The target was a coil-containing protein from an unclassified member of the Zobellviridae, and the binder was a nanobody of 120 residues.

Target sequence: MNGESIVNYLVGYANELCLVTGWDLETTTNPDNVHILFKCDNYAMGTSIDLDSAGACLMSACDMLDEVVVDFTKELKERGIEH

Starting nanobody: EVQLVESGGGLVQAGGSLRLSCAASGFTVGDNEMTWYRQAPGKEREWVAAIYSDGTITYADSVKGRFTISRDNSKNTVYLQMNSLKPEDTAVYYCNVTFDLGGGKKLQYWGQGTQVTVSS

Modelled complex:
């Protein structure tokens, strides 16, 4: 899977997570990584995914996004933010 | 509850100066990365200047030498002194705090912004 296909897959995965959560998504693609940023109210949480690492194990890259969703949900709840 | 309240924006002629303030509550400005962003109509939000917990300061090339970021820890407030203003500096200016949660994860929060308009 080439770098463009990896980015398209991960952005699609992040968009599906946004459909479930109701959050907004911002993405930035660089030659060697993609930055995924989830946004809710005035808060945002994100991570950068190395494209070589994602190419070796796409499931691990998706797990990173799942973890961000779990952590962002926890942070929003602790700060009293409604979804 | 995290709050960031920007103030000090307004209308100014080219070549003029403004000082923006960002009053923070719910966290300590000196312990966190504080950043000014700006967004002009129809454009993406642009990074402008940052001050880090260790006192390191960075600027975007477009404002270097004209803008100065600073903080007053006793007032829990961050400032942006803007000199030699140009019409292209016209934007809504946002204050931002970034919390490092560890594990490569960062939580960001933006204030509501203050309008800066620079006329020719």
């Amino acid at each position: 899977m080439n770098g463009e296909s990896i980015v398209n897959y991960l952005v699609g995965y992040a968009n599906e997570l946004c459909l479930v959560t109701g959050w907004d998504l911002e993405t930035t693609t660089n030659p060697d990584n993609v930055h995924i940023l989830f946004k809710c109210d005035n808060y945002a949480m994100g991570t950068s995914i190395d494209l070589d690492s994602a190419g070796a194990c796409l499931m691990s890259a998706c797990d990173m996004l799942d973890e961000v969703v779990v952590d962002f949900t926890k942070e929003l709840k602790e700060r009293g933010i409604e979804h | 509850e995290v709050q960031l309240v920007e103030s000090g924006g307004g209308l100014v002629q080219a070549g003029g100066s403004l000082r923006l303030s960002c009053a923070a509550s719910g966290f300590t400005v000196g312990d966190n990365e504080m950043t000014w962003y700006r967004q002009a109509p129809g454009k993406e939000r642009e990074w402008v200047a940052a001050i880090y917990s260790d006192g390191t300061i960075t600027y975007a090339d477009s404002v270097k030498g004209r803008f100065t970021i600073s903080r007053d820890n006793s007032k829990n407030t961050v400032y942006l002194q803007m000199n030699s203003l140009k019409p292209e500096d016209t934007a809504v200016y946002y204050c931002n705090v970034t919390f490092d949660l560890g594990g490569g994860k960062k939580l960001q929060y933006w204030g509501q912004g203050t309008q800066v308009t620079v006329s020719s």

Numbering runs sequentially along each chain, without an antibody scheme. All structures and binding changes here were computed, and none was observed experimentally.

The starting design bound mainly through CDR3. The backbones of its Gln108 and framework Trp110 hydrogen-bonded to those of target Ala44 and Asn42. Binder Leu107 lay between the target's strand (Tyr43, Met45) and helix (Phe72, Glu75, Arg79), with Leu101 against Met45 and Glu75, and Tyr109 against Asn42 and Tyr43. Binder Lys105 formed salt bridges with target Glu67 and Asp71 and rested on Val68.

## Positions 107 and 109

Where leucine 107 and tyrosine 109 were both changed to glutamate, predicted affinity fell sharply. No reliable pose emerged. Two packing side chains had become charged, one near target Glu75, but their effects could not be separated here.

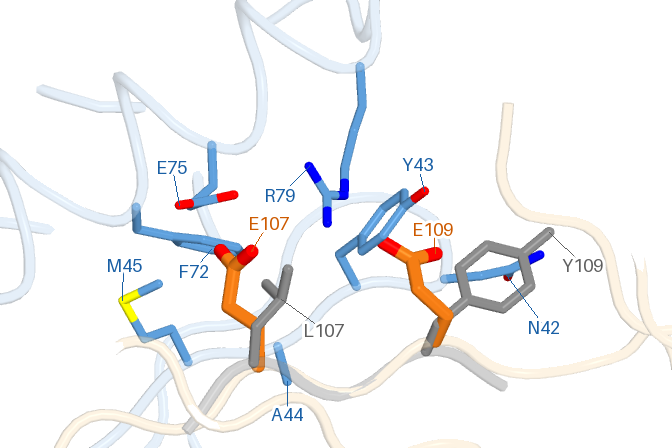
Glutamates 107 and 109 laid onto the earlier pose near target Tyr43, Met45 and Phe72, with old side chains gray, new ones orange and target residues blue. Here and below, any dashes link polar atoms that lie close in one sampled model; the text goes by what most predictions agree on, which may be fewer bonds.

## Phenylalanine at 108

Following the substitution of glutamine 108 to phenylalanine, modelled binding was essentially unaltered. The ring reached target Leu37 and Ala44, and the backbone bond to Ala44 remained. Binder Gly104 and Lys106 gained backbone hydrogen bonds to target Thr47 and Gly46, without a net benefit.

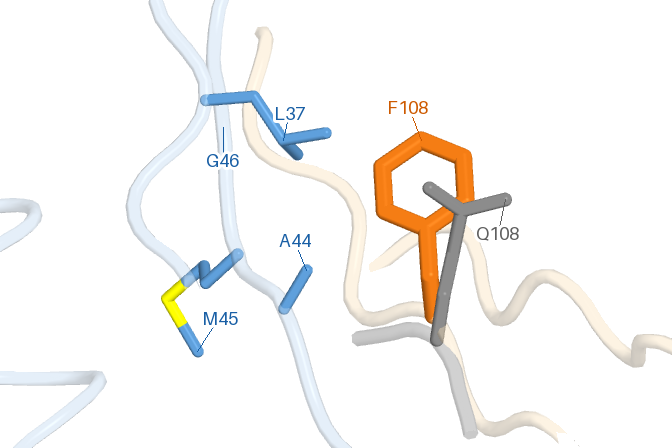
Glutamine 108 to phenylalanine, beside target Leu37 and Ala44.

## Serine at 108

Changing glutamine 108 to serine instead gave no real change in predicted binding. The bond to target Ala44 again survived, suggesting that this position contributed mainly through its backbone.

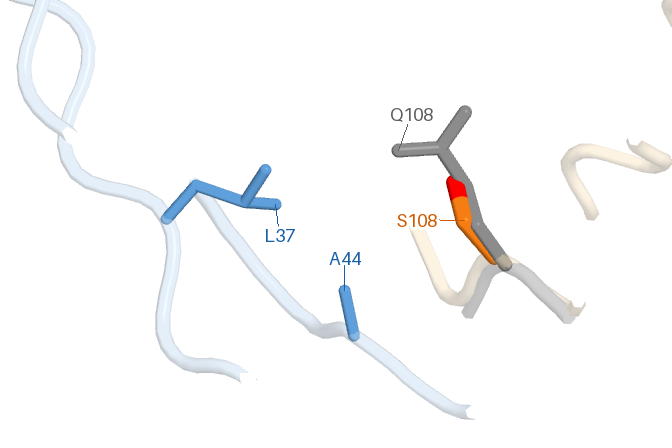
Glutamine 108 to serine, beside target Leu37 and Ala44.

## Isoleucine at 107, phenylalanine at 109

The variant with leucine 107 to isoleucine and tyrosine 109 to phenylalanine was predicted to bind worse. Both substitutions were conservative, yet the complex could not be placed with confidence, so no contacts explained the loss.

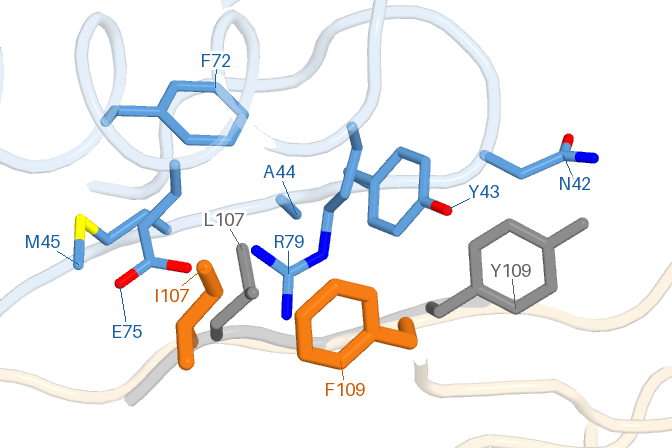
Leucine 107 to isoleucine and tyrosine 109 to phenylalanine, near target Asn42, Tyr43 and Met45.

## Glycine at 109

With tyrosine 109 changed to glycine, computed affinity slipped. Glycine only grazed target Asn42 and Tyr43. Binder Val2 picked up contacts with Tyr43, but apparently could not replace the ring.

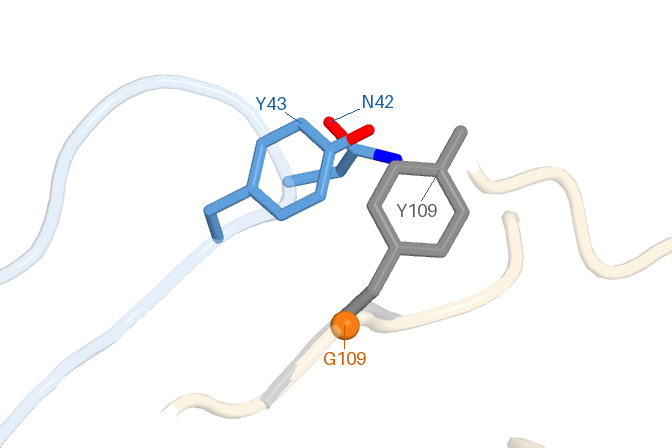
Tyrosine 109 to glycine, beside target Asn42 and Tyr43.

## Phenylalanine at 107

After leucine 107 went to phenylalanine, predicted binding stayed about the same. The ring met the same target residues, including Tyr43, Met45 and Phe72, so the site seemed to accommodate a larger hydrophobe without rewarding it.

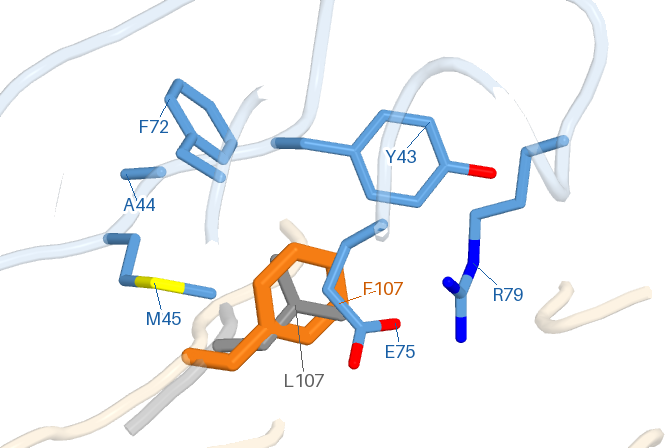
Leucine 107 to phenylalanine, among target Tyr43, Met45 and Phe72.

## Glycine at 107

Taking leucine 107 to glycine brought a loss of modelled binding. The pose became uncertain. Removing the side chain presumably left the space between the target's strand and helix unfilled.

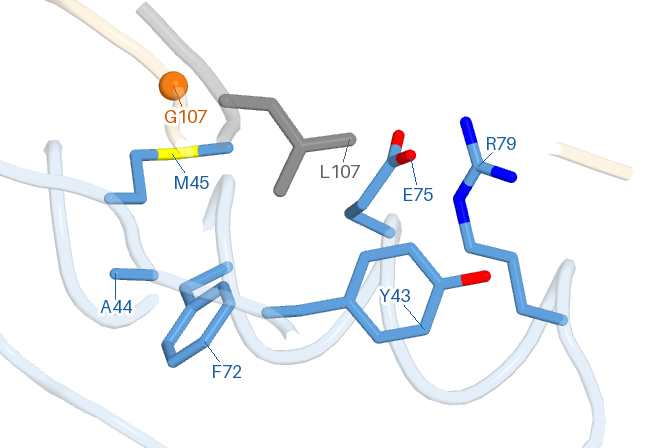
Leucine 107 to glycine, near target Tyr43, Met45 and Phe72.

## Glutamate at 107

The variant with only leucine 107 to glutamate was predicted to bind far worse. Again there was no dependable pose. A carboxylate among target Tyr43, Met45 and Phe72 would be costly to desolvate and might repel Glu75. This substitution alone was enough for a loss like the first variant's.

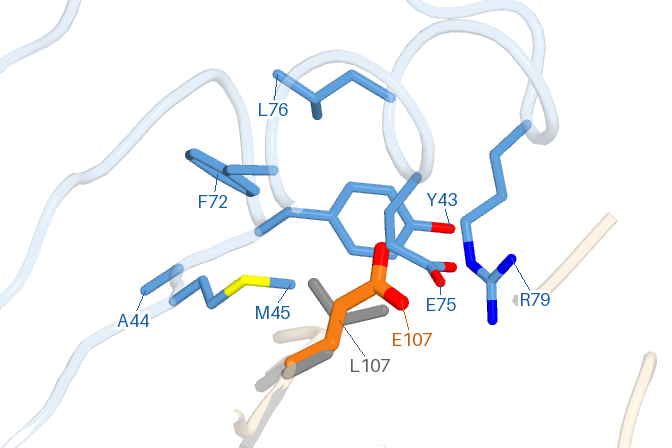
Leucine 107 to glutamate, laid onto the earlier pose near target Met45, Phe72 and Glu75.

## Tyrosine at 104

Where glycine 104 became tyrosine, predicted affinity was preserved. The glycine had only skimmed target Gly46 and Thr47. Tyrosine bonded to Thr47 through its backbone, as glycine had in other variants, so the ring seemed to add little.

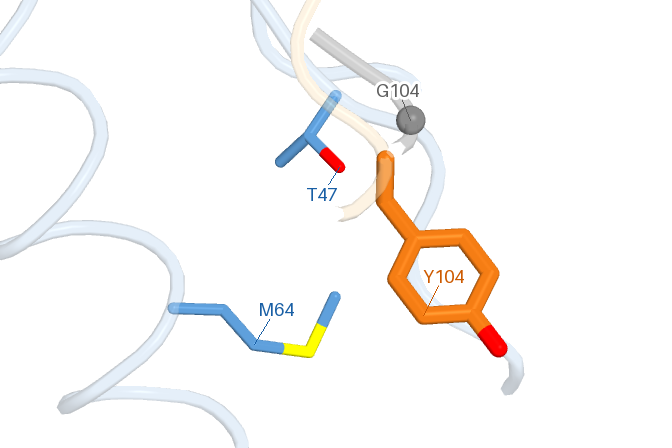
Glycine 104 to tyrosine, near target Thr47 and Met64.

## Isoleucine at 101, phenylalanine at 109

Following leucine 101 to isoleucine and tyrosine 109 to phenylalanine, modelled binding was enhanced, and this became the best design so far. Ile101 kept target Met45 but left Glu75, while Phe109 still covered Asn42 and Tyr43. The backbone bonds to Thr47 and Gly46 appeared, but they had also accompanied neutral variants, so the contacts did not explain the gain. Neither substitution was tested alone, although Phe109's presence here cast suspicion on Ile107 in the earlier pair.

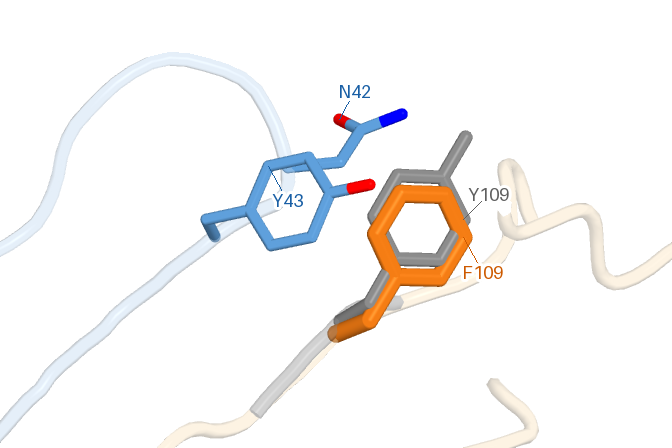
Tyrosine 109 to phenylalanine, beside target Asn42 and Tyr43.

## Tryptophan at 109

On this new background, changing phenylalanine 109 to tryptophan caused a large loss of predicted binding. No trustworthy pose was found. The indole may have been too bulky for the place beside target Asn42 and Tyr43.

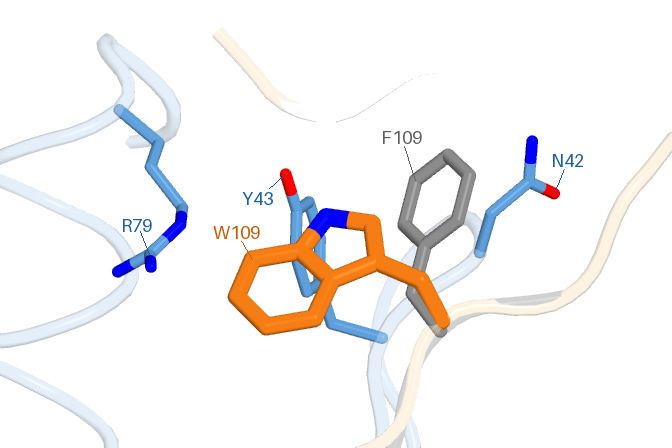
Phenylalanine 109 to tryptophan, laid onto the earlier pose near target Asn42, Tyr43 and Arg79.

## Positions 101 and 104

The variant with isoleucine 101 to phenylalanine and glycine 104 to isoleucine was predicted to bind much worse. Phe101 touched target Met45 and Glu75, while Ile104 lost the backbone bond to Thr47. Since tyrosine had been tolerated at 104, branching near the backbone was a likelier problem there than size, though Phe101 could equally have been responsible.

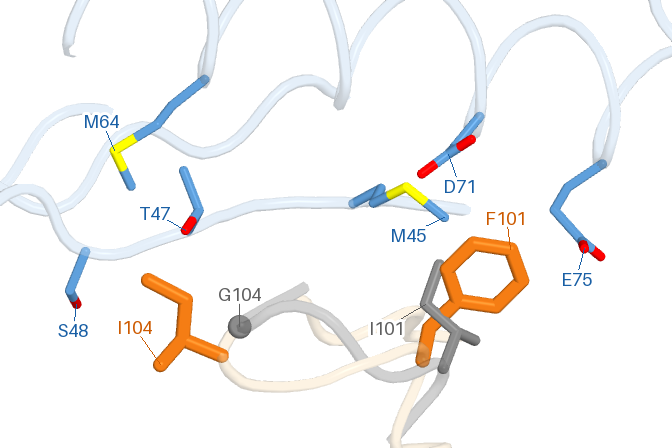
Isoleucine 101 to phenylalanine and glycine 104 to isoleucine, near target Met45, Thr47 and Glu75.

## Tyrosine at 107, valine at 109

With leucine 107 changed to tyrosine and phenylalanine 109 to valine, computed affinity declined. Tyr107 hydrogen-bonded to target Arg79 but lost Phe72, and Val109 retained only Tyr43. Either loss of packing might have outweighed the new bond.

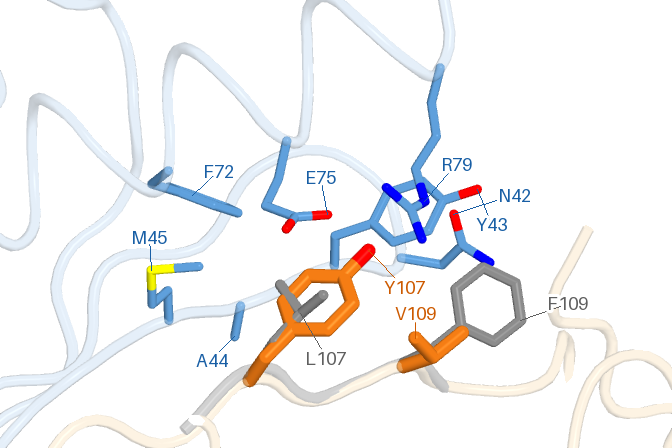
Leucine 107 to tyrosine and phenylalanine 109 to valine, near target Tyr43, Phe72 and Arg79.

## Glutamate at 106

Following lysine 106 to glutamate, predicted binding improved, making this the best design so far, with Ile101 and Phe109 retained. Lysine had offered only its backbone bond to target Gly46. Glutamate kept that, packed against Gly46 and hydrogen-bonded to His35, plausibly a better partner for a carboxylate than for an amine. Binder Gln108 also settled against target Leu37.

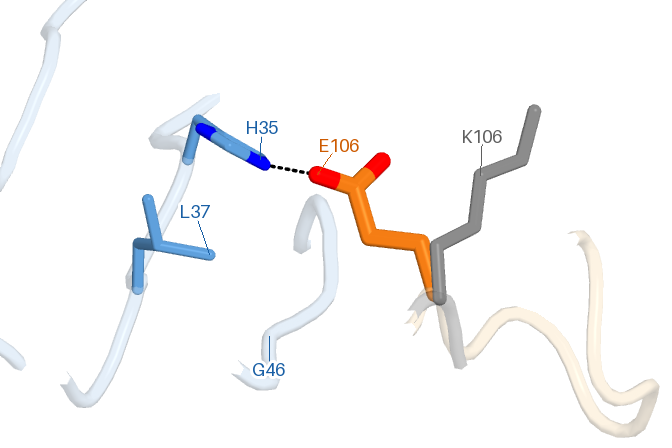
Lysine 106 to glutamate, beside target His35, Leu37 and Gly46.

## Tryptophan at 106

Changing glutamate 106 to tryptophan produced no appreciable change in modelled binding, and glutamate stayed. The indole kept the backbone bond and spread over target His35, Gly46, Thr47 and Ser48. Broad packing apparently made up for the lost hydrogen bond to His35.

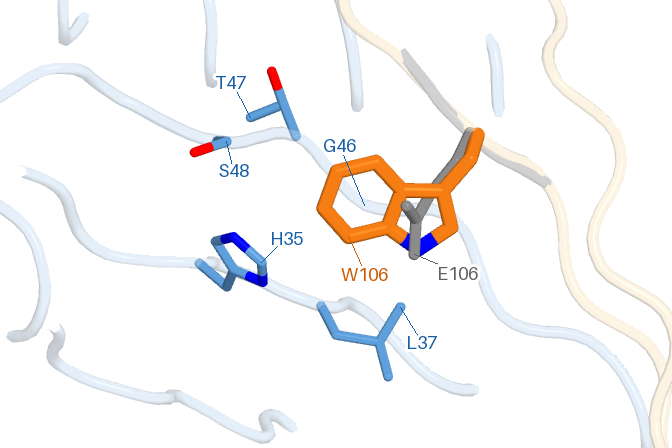
Glutamate 106 to tryptophan, beside target His35, Gly46, Thr47 and Ser48.

## Valine at 106, serine at 109

The variant with glutamate 106 to valine and phenylalanine 109 to serine was predicted to bind worse. Val106 kept only the backbone bond to target Gly46, losing His35. Ser109 hydrogen-bonded to Asn42 and still touched Tyr43, but lacked the ring. Either substitution could have contributed.

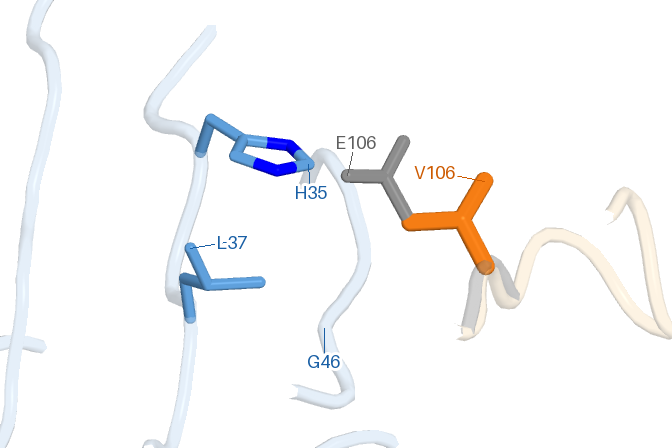
Glutamate 106 to valine, near target His35, Leu37 and Gly46.

## Histidine at 105, methionine at 106

Where lysine 105 became histidine and glutamate 106 became methionine, predicted affinity dropped. His105 hydrogen-bonded to target Asp71, but both salt bridges were gone. Met106 lost the bonds to His35 and Gly46, and binder Gly104 released Thr47, suggesting that this stretch had loosened from the strand.

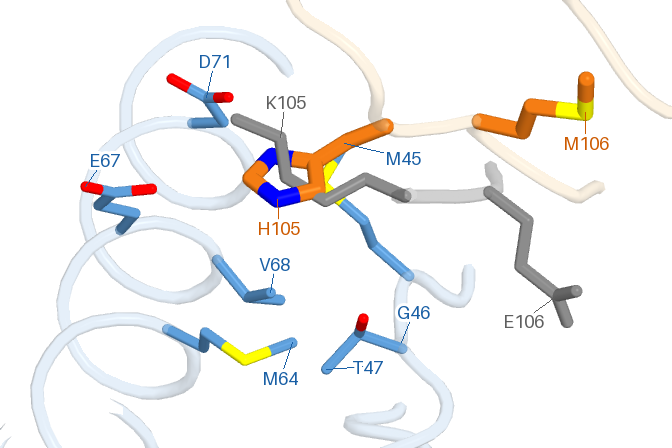
Lysine 105 to histidine and glutamate 106 to methionine, near target Gly46, Glu67 and Asp71.

## Serine at 105

Following lysine 105 to serine, modelled binding was greatly reduced. Serine touched only target Met45, giving up Glu67, Asp71 and Val68. The neighboring bonds to His35, Gly46 and Thr47 vanished too, so the lysine probably anchored this whole part of the loop.

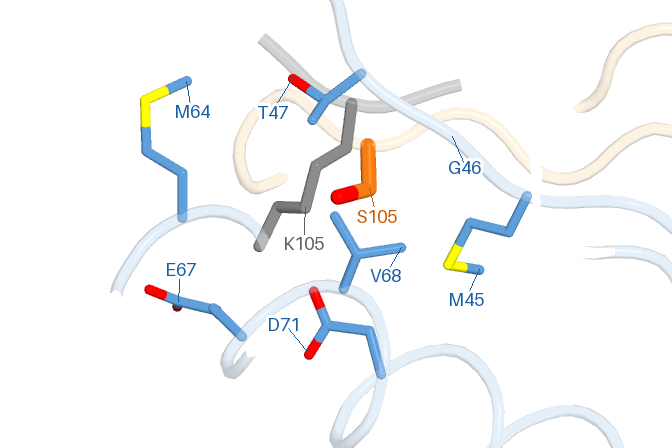
Lysine 105 to serine, near target Met45, Glu67, Val68 and Asp71.

## The resulting design

The best design overall carried leucine 101 to isoleucine, lysine 106 to glutamate and tyrosine 109 to phenylalanine. It was predicted to bind far better than the start, with a confidently modelled interface.

Final nanobody: EVQLVESGGGLVQAGGSLRLSCAASGFTVGDNEMTWYRQAPGKEREWVAAIYSDGTITYADSVKGRFTISRDNSKNTVYLQMNSLKPEDTAVYYCNVTFDIGGGKELQFWGQGTQVTVSS

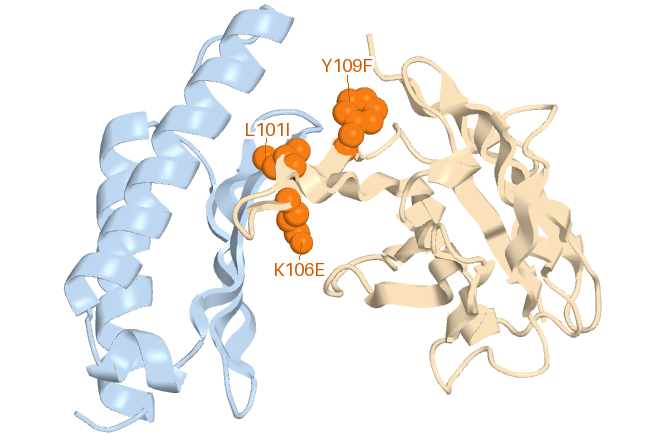
The final complex, with the target pale blue, the binder pale orange and the side chains that differ from the start as orange spheres.

The predictions favored a binder running alongside the target's strand, with backbone bonds from positions 104, 106, 108 and 110 to Thr47, Gly46, Ala44 and Asn42. They favored lysine at 105, long and positive enough to reach target Glu67 and Asp71. Position 107 suited leucine or phenylalanine, although in the final model its packing had narrowed to target Met45, which Ile101 also covered. Position 109 suited a single aromatic ring against Asn42 and Tyr43, and 106 a side chain that engaged His35, by hydrogen bonding or broad packing. Position 108 was permissive, and 104 accepted glycine or tyrosine.

The predictions argued against glutamate or glycine at 107, glycine or tryptophan at 109, and giving up the lysine at 105. Isoleucine at 104 or 107 and phenylalanine at 101 remained suspect, having appeared only in pairs that lowered predicted binding.